Client: My target is a HicA family toxin from a type II toxin-antitoxin system: MFKYTKHSLKKIEALLEAQGYKVRYEKGSFQSGYCIVENRKIAVINRFFDTEGRINTLLEILGTIEVDETQFEDPKQLKFYRDLQRMGAPEDSTEEEPTEETAEP

My starting binder is this antibody Fv: VH: EVQLVESGGGLVQPGGSLRLSCAASGYTFTSSAINWVRQAPGKGLEWVGWIYAGSGRTTYAADFKRRFTFSLDTSKSTAYLQMNSLRAEDTAVYYCAKEPPVSDPLLKGLDVWGQGTLVTVSS VL: DIQMTQSPSSLSASVGDRVTITCSASQDIDDRLNWYQQKPGKAPKVLIYFATTLQSGVPSRFSGSGSGTDFTLTISSLQPEDFATYYCQQDYYDVDTFGQGTKVEIK

Modelled complex:
Amino acid sequence: MFKYTKHSLKKIEALLEAQGYKVRYEKGSFQSGYCIVENRKIAVINRFFDTEGRINTLLEILGTIEVDETQFEDPKQLKFYRDLQRMGAPEDSTEEEPTEETAEP
Amino acid sequence: EVQLVESGGGLVQPGGSLRLSCAASGYTFTSSAINWVRQAPGKGLEWVGWIYAGSGRTTYAADFKRRFTFSLDTSKSTAYLQMNSLRAEDTAVYYCAKEPPVSDPLLKGLDVWGQGTLVTVSS
Amino acid sequence: DIQMTQSPSSLSASVGDRVTITCSASQDIDDRLNWYQQKPGKAPKVLIYFATTLQSGVPSRFSGSGSGTDFTLTISSLQPEDFATYYCQQDYYDVDTFGQGTKVEIK
């Protein structure tokens, strides 16, 4: 089960980094809470967001970019990404194993 | 020409108070954070904190939270450092320094510094 | 609190020497490391930001490398105007931190 923790935040940041994105937190005001420097693969998030706000923003960014699953070198990272995708796909949902998926990054 | 000019330093007794000013010119004041950095005689740089001129939000190093307060007068493009309950170890040159505009995520670092103002805390 | 440790604390070098200064962070700071130069009686001046990006107007003999916890400033051929104290600074966390400084002196 996914939880809004600093550990989960780091795991989501790593997904974007595996796609070649640099994640930065800056003081500026952004209408969507973030911006993307497309030609540099830089995702810039409002620094003043708390952990939950940062996670939700990164999940939104992750849903807007073109993800290449072959870039996920760690099988656990690929599994985590696919588990995140299932949270939005009702017909593709499988059993929820709360301890294994939430406890093993 | 982008400039930061500190003023308000001087001699003060322990327990006293002093307000430093950082007057900014040559750029859009509300686009950047102002950082305060101090340097005791013969010592290294110590970060005090910053204030973002666009919103007034602040962050302080732990040692200063209770005694030091940042403020702004945006009509004068000026940041202030209010120092209270001063101690001998607060003796230092106090610098203000600006960050690049927050709207440019490719720039960072403290790109313009003032000349510093000396604060001496002594009986 | 994040500690930034510079090494060495001081060094003596001659004009033309290659100089290397290191900065270690007590926690991962990604690439959020800046380098500053300070001459006696003067304010510091930024040399490098984002660990490797040279500030405009800074000579190309200065370079930065590293990410995570270990960073290096290199001066490829020391010039007379480079004798100064150098500081690293992290700006990754809410509270910024400077290293203690490295003094580069004339041999």

How does it sit?

Consultant: Every structure and outcome here is a prediction, with no binding measurements behind it. Numbering runs sequentially along each chain.

Heavy-chain Ala33, Trp50, Tyr52 and Val102 surround target Lys27, which forms a salt bridge with heavy-chain Glu99. Heavy-chain Trp50 and Arg57 rest against target Phe48. Light-chain Asp30 and Asp31 pair with target Lys22, the latter also with target Arg24, while light-chain residues 91 to 93 hold target Arg47 through backbone hydrogen bonds.

Client: What is the verdict on heavy-chain R57M with K108R?

Consultant: Neutral, as predicted. Methionine keeps the contact with target Phe48. Arginine at 108 loses the lysine's salt bridge to target Glu26 and still puts a positive charge near target Lys27. The starting design remains the reference, the best so far.

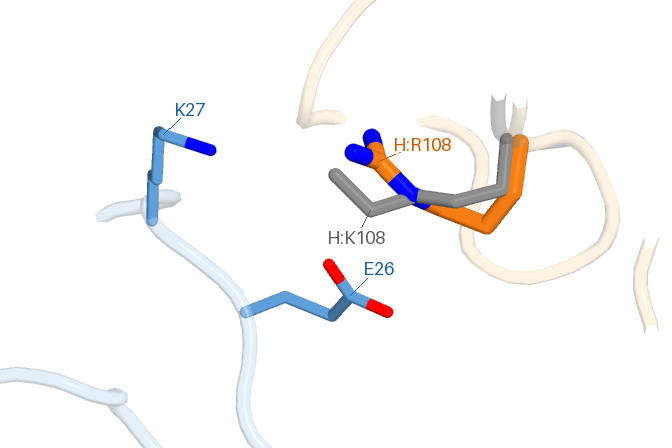
Heavy-chain K108R beside target Glu26 and Lys27, with the old side chain gray, the new one orange and target residues blue. These views use one predicted model apiece and draw its polar contacts as dashes; the text follows the consensus of the predictions, so the two can differ.

Client: If you tried heavy-chain Y52R and R57F with light-chain Y92F, what would you anticipate for binding?

Consultant: A large predicted decline, with no reliable placement on the target. Heavy-chain Tyr52 lies against target Lys27, so arginine there may be repelled. The other substitutions alter residues touching target Phe48 and Arg47, however, and could share the blame.

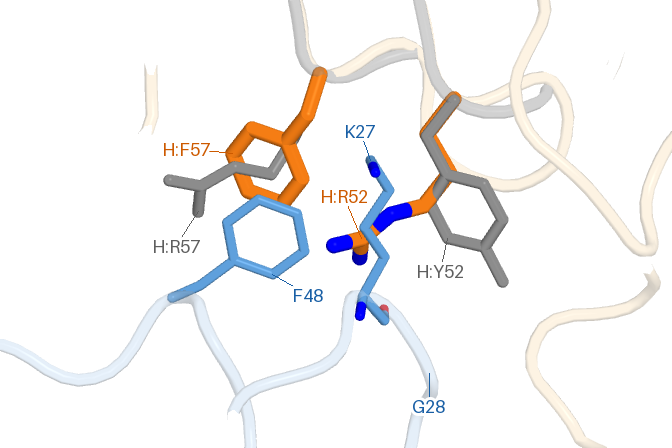
Heavy-chain Y52R and R57F, overlaid on the reference pose near target Lys27, Gly28 and Phe48.

Client: Would ordering heavy-chain P105A with light-chain Y93Q give me a better binder?

Consultant: No, a worse one is expected, and its position is uncertain. In the reference, the proline touches target Val44 and makes a backbone hydrogen bond to target Arg24, while the tyrosine's backbone binds target Arg47. Alanine offers less nonpolar surface, and either substitution might reshape its loop.

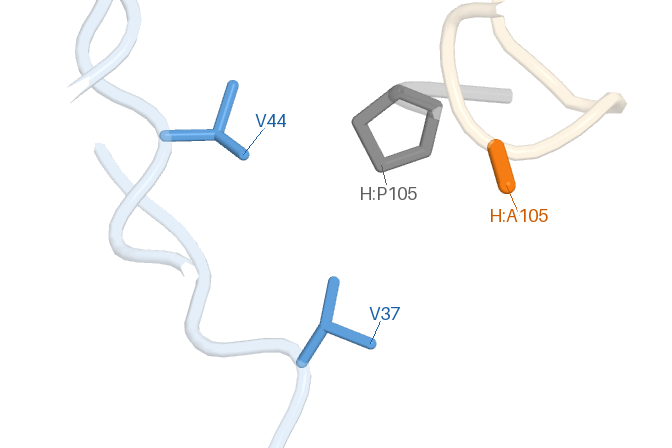
Heavy-chain P105A, overlaid on the reference pose near target Val37 and Val44.

Client: Your verdict on heavy-chain A33Q with light-chain D91S?

Consultant: Strongly detrimental in the prediction, which settles on no dependable arrangement. The small alanine sits against target Lys27, where glutamine may not fit. The aspartate binds target Arg47 through its backbone, and serine also removes a negative charge from that neighborhood.

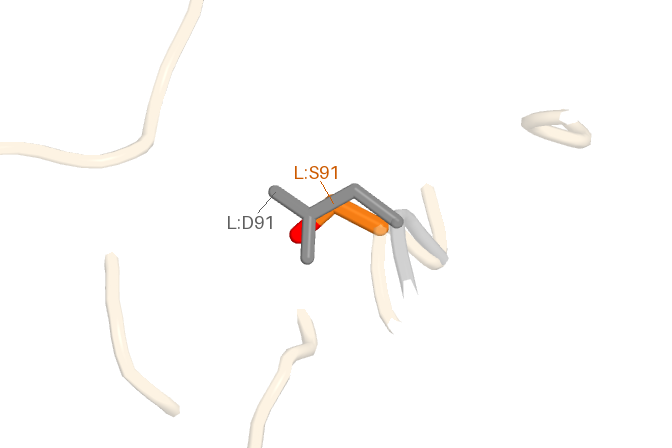
Light-chain D91S, overlaid on the reference pose.

Client: What would you anticipate from heavy-chain S31D with S55N?

Consultant: An improvement in predicted binding. Heavy-chain Asn55 reaches target Phe48, whereas the shorter serine has no lasting contact. Position 31 has none before or after. Light-chain Asp94 gains a salt bridge to target Arg47 as light-chain Asp91 loses its hydrogen bond there. The added packing plausibly helps, though the substitutions are not tested separately. Both enter the reference.

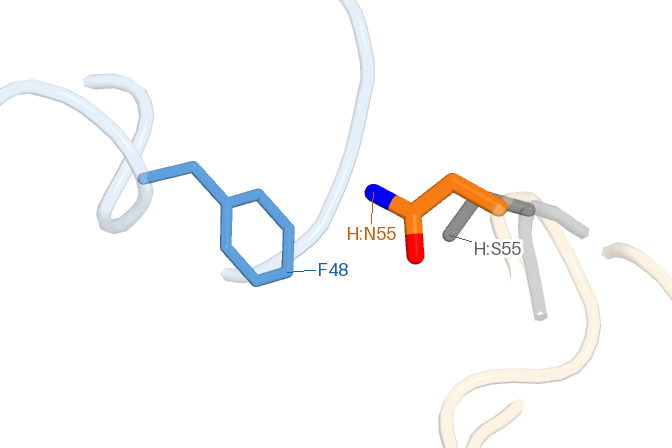
Heavy-chain S55N beside target Phe48.

Client: Would heavy-chain E99D and P105Y with light-chain F50D give me a better binder than I have now?

Consultant: No, a far worse one by prediction, with no trustworthy pose. Aspartate at 99 may be too short to keep the salt bridge to target Lys27. Tyrosine could crowd the proline's spot at target Val44, and F50D removes the ring lying against target Arg24.

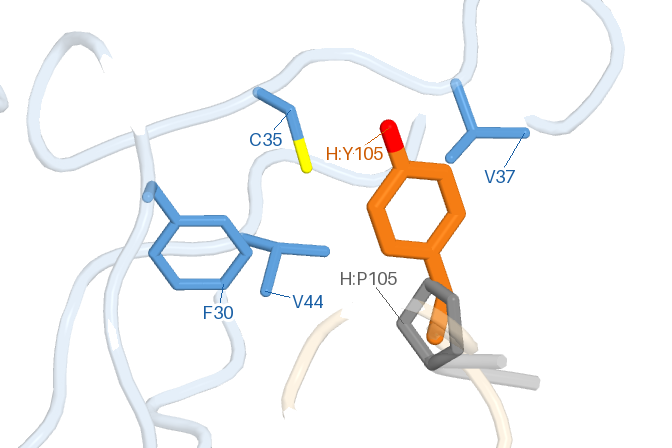
Heavy-chain P105Y near target Phe30, Cys35, Val37 and Val44.

Client: And the verdict on heavy-chain D104E with K108G?

Consultant: Predicted to be strongly detrimental. Heavy-chain Asp104 has no stable target contact, while Lys108 of the same loop pairs with target Glu26. Glycine gives up that charge and may loosen the loop, but the variant's placement is too uncertain to establish a cause.

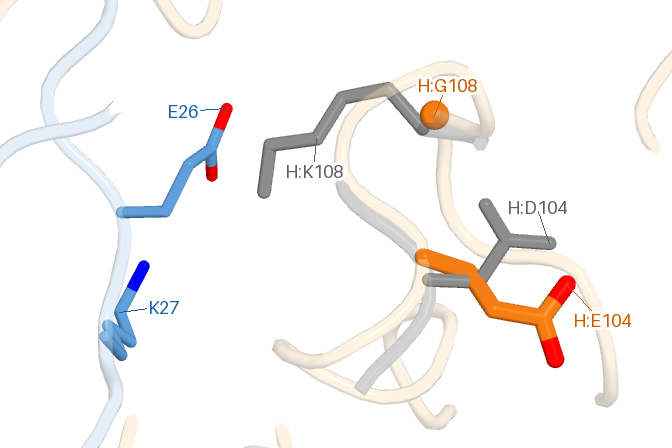
Heavy-chain K108G and D104E, shown with target Glu26 and Lys27.

Client: If you tried heavy-chain Y52L with light-chain D30E, what would you expect?

Consultant: A decline in computed binding. Leucine still touches target Lys27 and Phe48, though perhaps less snugly than a flat ring. Glutamate, despite keeping the charge, loses the aspartate's salt bridge to target Lys22 and stays near the like-charged target Glu17. The bridge from light-chain Asp94 to target Arg47 also disappears.

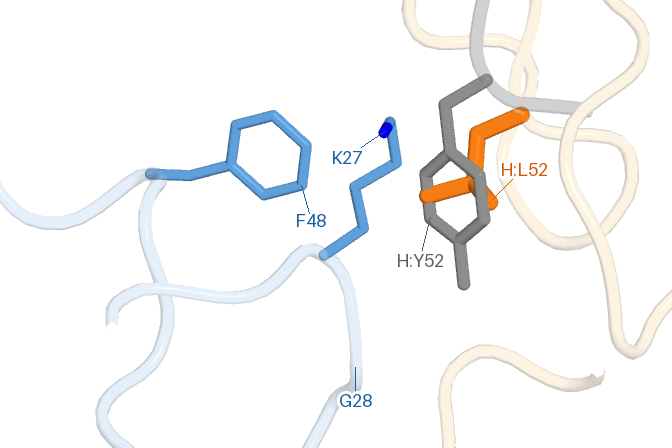
Heavy-chain Y52L beside target Lys27, Gly28 and Phe48.

Client: Would ordering heavy-chain D104E, P105L and D111N get me a better binder?

Consultant: Yes, a better one is predicted. Where proline touches only target Val44, leucine spans target Phe30, Val37 and Val44, a hydrophobic patch suited to its branched side chain. Heavy-chain Val102 also reaches target Phe30, heavy-chain Glu99 settles against target Lys27, and light-chain Asp91 regains its bond to target Arg47. Positions 104 and 111 have no steady contacts either way, so leucine is the likeliest contributor, though unproven. All three join the reference.

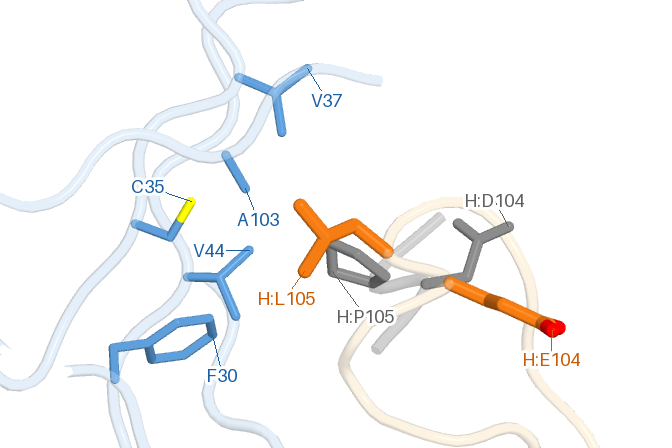
Heavy-chain P105L and D104E, shown with target Phe30, Cys35, Val37 and Val44.

Client: What is the verdict on heavy-chain Y52D with light-chain R32E?

Consultant: Strongly detrimental as modelled, leaving no convincing complex. Y52D strips away the ring that meets target Lys27 and Phe48. R32E might ease repulsion from target Arg47, but it replaces the salt-bridge partner of target Glu26 with a like charge.

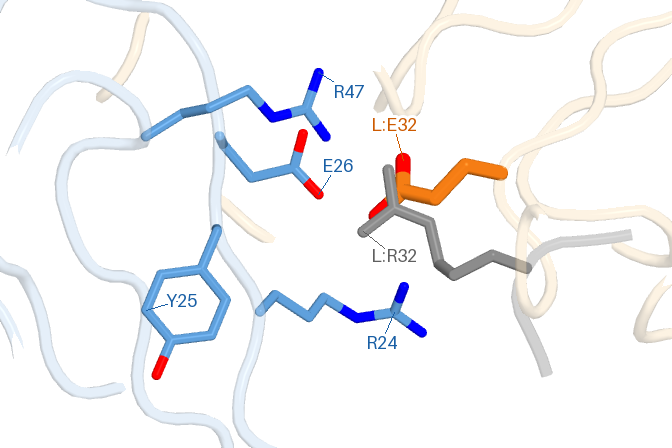
Light-chain R32E near target Arg24, Tyr25, Glu26 and Arg47.

Client: What outcome would you anticipate for heavy-chain V102Q with L106Q?

Consultant: A steep predicted decline. The valine nestles against target Glu26, Lys27, Gly28 and Phe30, whereas glutamine only grazes target residues 28 to 30. Position 106 loses its faint contact with target Arg40 and Ile42. The binder shifts, and despite some new contacts, heavy-chain Ala33, Trp50 and Tyr52 all let go of target Lys27. This face of the loop seems to need nonpolar side chains.

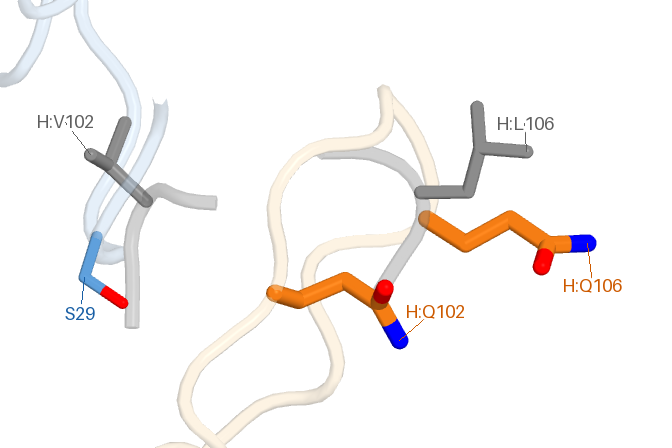
Heavy-chain V102Q and L106Q near target Ser29, with the reference overlaid on the variant's pose.

Client: Would heavy-chain Y52T with light-chain D94S be a better binder to order?

Consultant: No, it is expected to be much worse, and it cannot be placed reliably. Threonine probably cannot cover target Lys27 and Phe48 as tyrosine does, and serine cannot supply the aspartate's salt bridge to target Arg47.

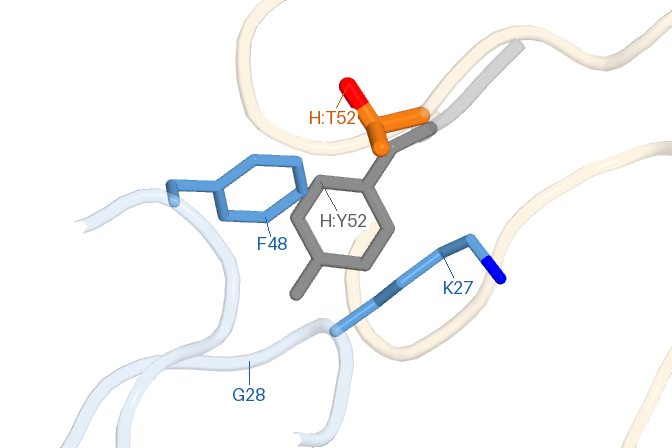
Heavy-chain Y52T, overlaid on the reference pose near target Lys27, Gly28 and Phe48.

Client: Your verdict on light-chain F50Q with D91E?

Consultant: Strongly detrimental by prediction, with the pose unresolved. Glutamine removes the aromatic face against target Arg24, and the longer glutamate may disturb the loop whose backbone holds target Arg47. Either could be responsible.

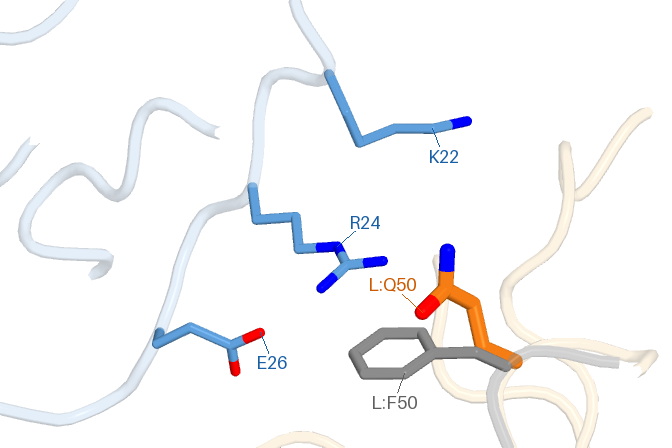
Light-chain F50Q, overlaid on the reference pose near target Lys22, Arg24 and Glu26.

Client: Suppose you tried heavy-chain R57K and E104D with light-chain R32H. What would you anticipate?

Consultant: A large drop in predicted binding, without a credible pose. Histidine is shorter than arginine and mostly uncharged, so it probably forfeits the salt bridge to target Glu26. Lysine lacks the flat end group that arginine can lay against target Phe48. Position 104 has no regular contact to lose.

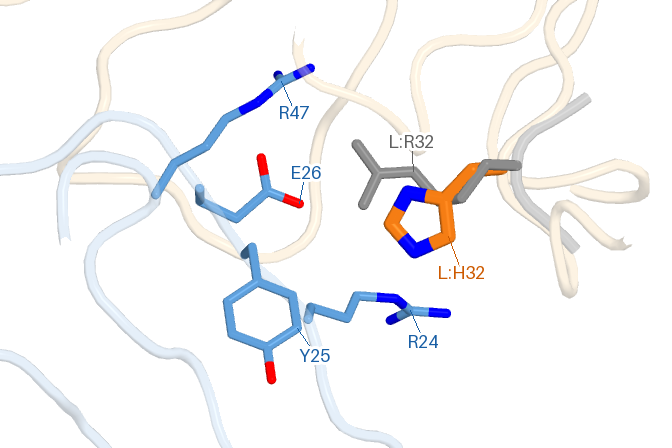
Light-chain R32H near target Arg24, Tyr25, Glu26 and Arg47.

Client: Would ordering heavy-chain D31S with L105P improve on my current binder?

Consultant: No, the prediction is a worse binder. Both restore starting residues. Proline loses the leucine's contacts with target Phe30, Val37 and Val44, and the binder shifts. Heavy-chain Ser31 finds a backbone hydrogen bond to target Phe30, but heavy-chain Ala33, Trp50 and Tyr52 leave target Lys27. That fits an anchoring role for leucine without isolating it.

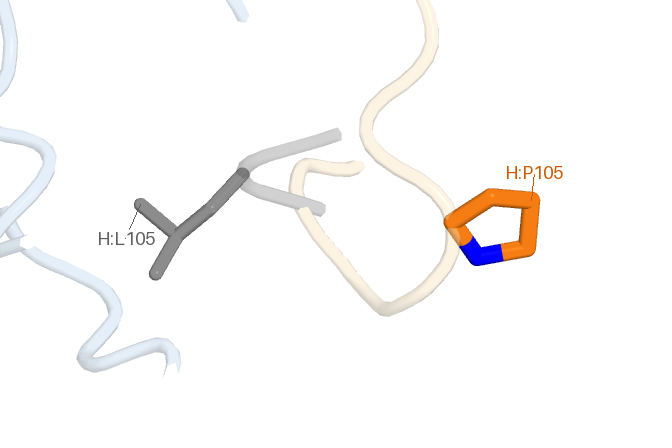
Heavy-chain L105P, with the reference overlaid on the variant's pose.

Client: What is the verdict on heavy-chain A53P with K108G?

Consultant: Beneficial, according to the prediction, so both enter the reference. Position 53 has no persistent target contact before or after. Glycine gives up the lysine's packing and salt bridge with target Glu26, yet heavy-chain Leu106 now lies against target Val37 and Ile42. Perhaps glycine lets its loop settle while proline stiffens another. K108G also appears in a much poorer variant, alongside D104E, so its effect probably depends on its surroundings, such as heavy-chain Leu105 or Pro53.

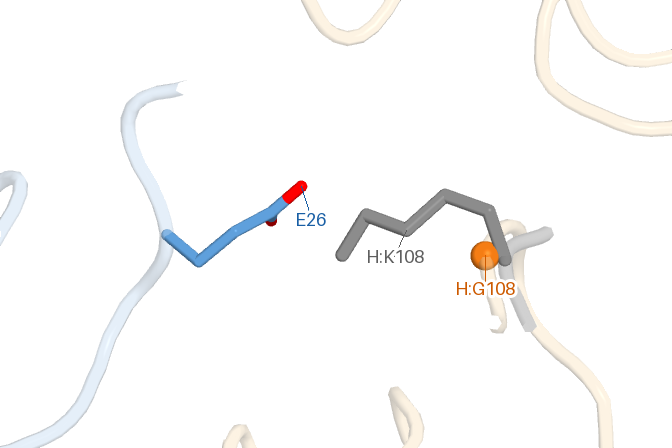
Heavy-chain K108G beside target Glu26.

Client: Which design comes out best overall?

Consultant: This latest reference: VH: EVQLVESGGGLVQPGGSLRLSCAASGYTFTDSAINWVRQAPGKGLEWVGWIYPGNGRTTYAADFKRRFTFSLDTSKSTAYLQMNSLRAEDTAVYYCAKEPPVSELLLGGLNVWGQGTLVTVSS VL: DIQMTQSPSSLSASVGDRVTITCSASQDIDDRLNWYQQKPGKAPKVLIYFATTLQSGVPSRFSGSGSGTDFTLTISSLQPEDFATYYCQQDYYDVDTFGQGTKVEIK

It carries heavy-chain S31D, A53P, S55N, D104E, P105L, K108G and D111N, with the light chain unchanged. It is predicted to bind far better than the start, and its interface is modelled with confidence.

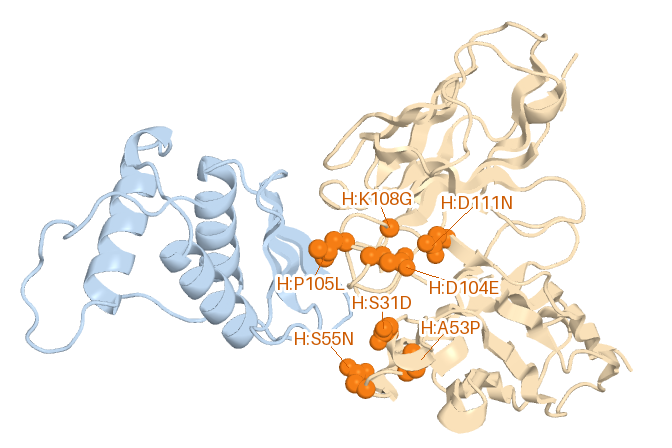
The whole final complex, with the target pale blue, the binder pale orange and side chains that differ from the start as orange spheres.

Client: So what does this target want from a binder?

Consultant: The predictions favor enclosing target Lys27 with a small residue at heavy-chain 33, aromatic rings at 50 and 52, and glutamate at 99. Those rings also meet target Phe48, alongside heavy-chain Asn55 and Arg57. Aliphatic side chains at heavy-chain 102, 105 and 106 suit the patch around target Phe30, Val37 and Ile42.

On the light chain, they favor Asp30, Asp31 and Asp94 facing the target's basic Lys22, Arg24 and Arg47. They also favor keeping light-chain Arg32 for target Glu26, light-chain Phe50 for target Arg24, and the backbone of light-chain 91 to 93 for target Arg47.

They argue against replacing heavy-chain Tyr52, making the hydrophobic contacts polar, or assuming that aspartate and glutamate are interchangeable. The salt bridge from heavy-chain 108, by contrast, appears dispensable in some settings. Because every variant combines substitutions, each preference for a single position remains an inference.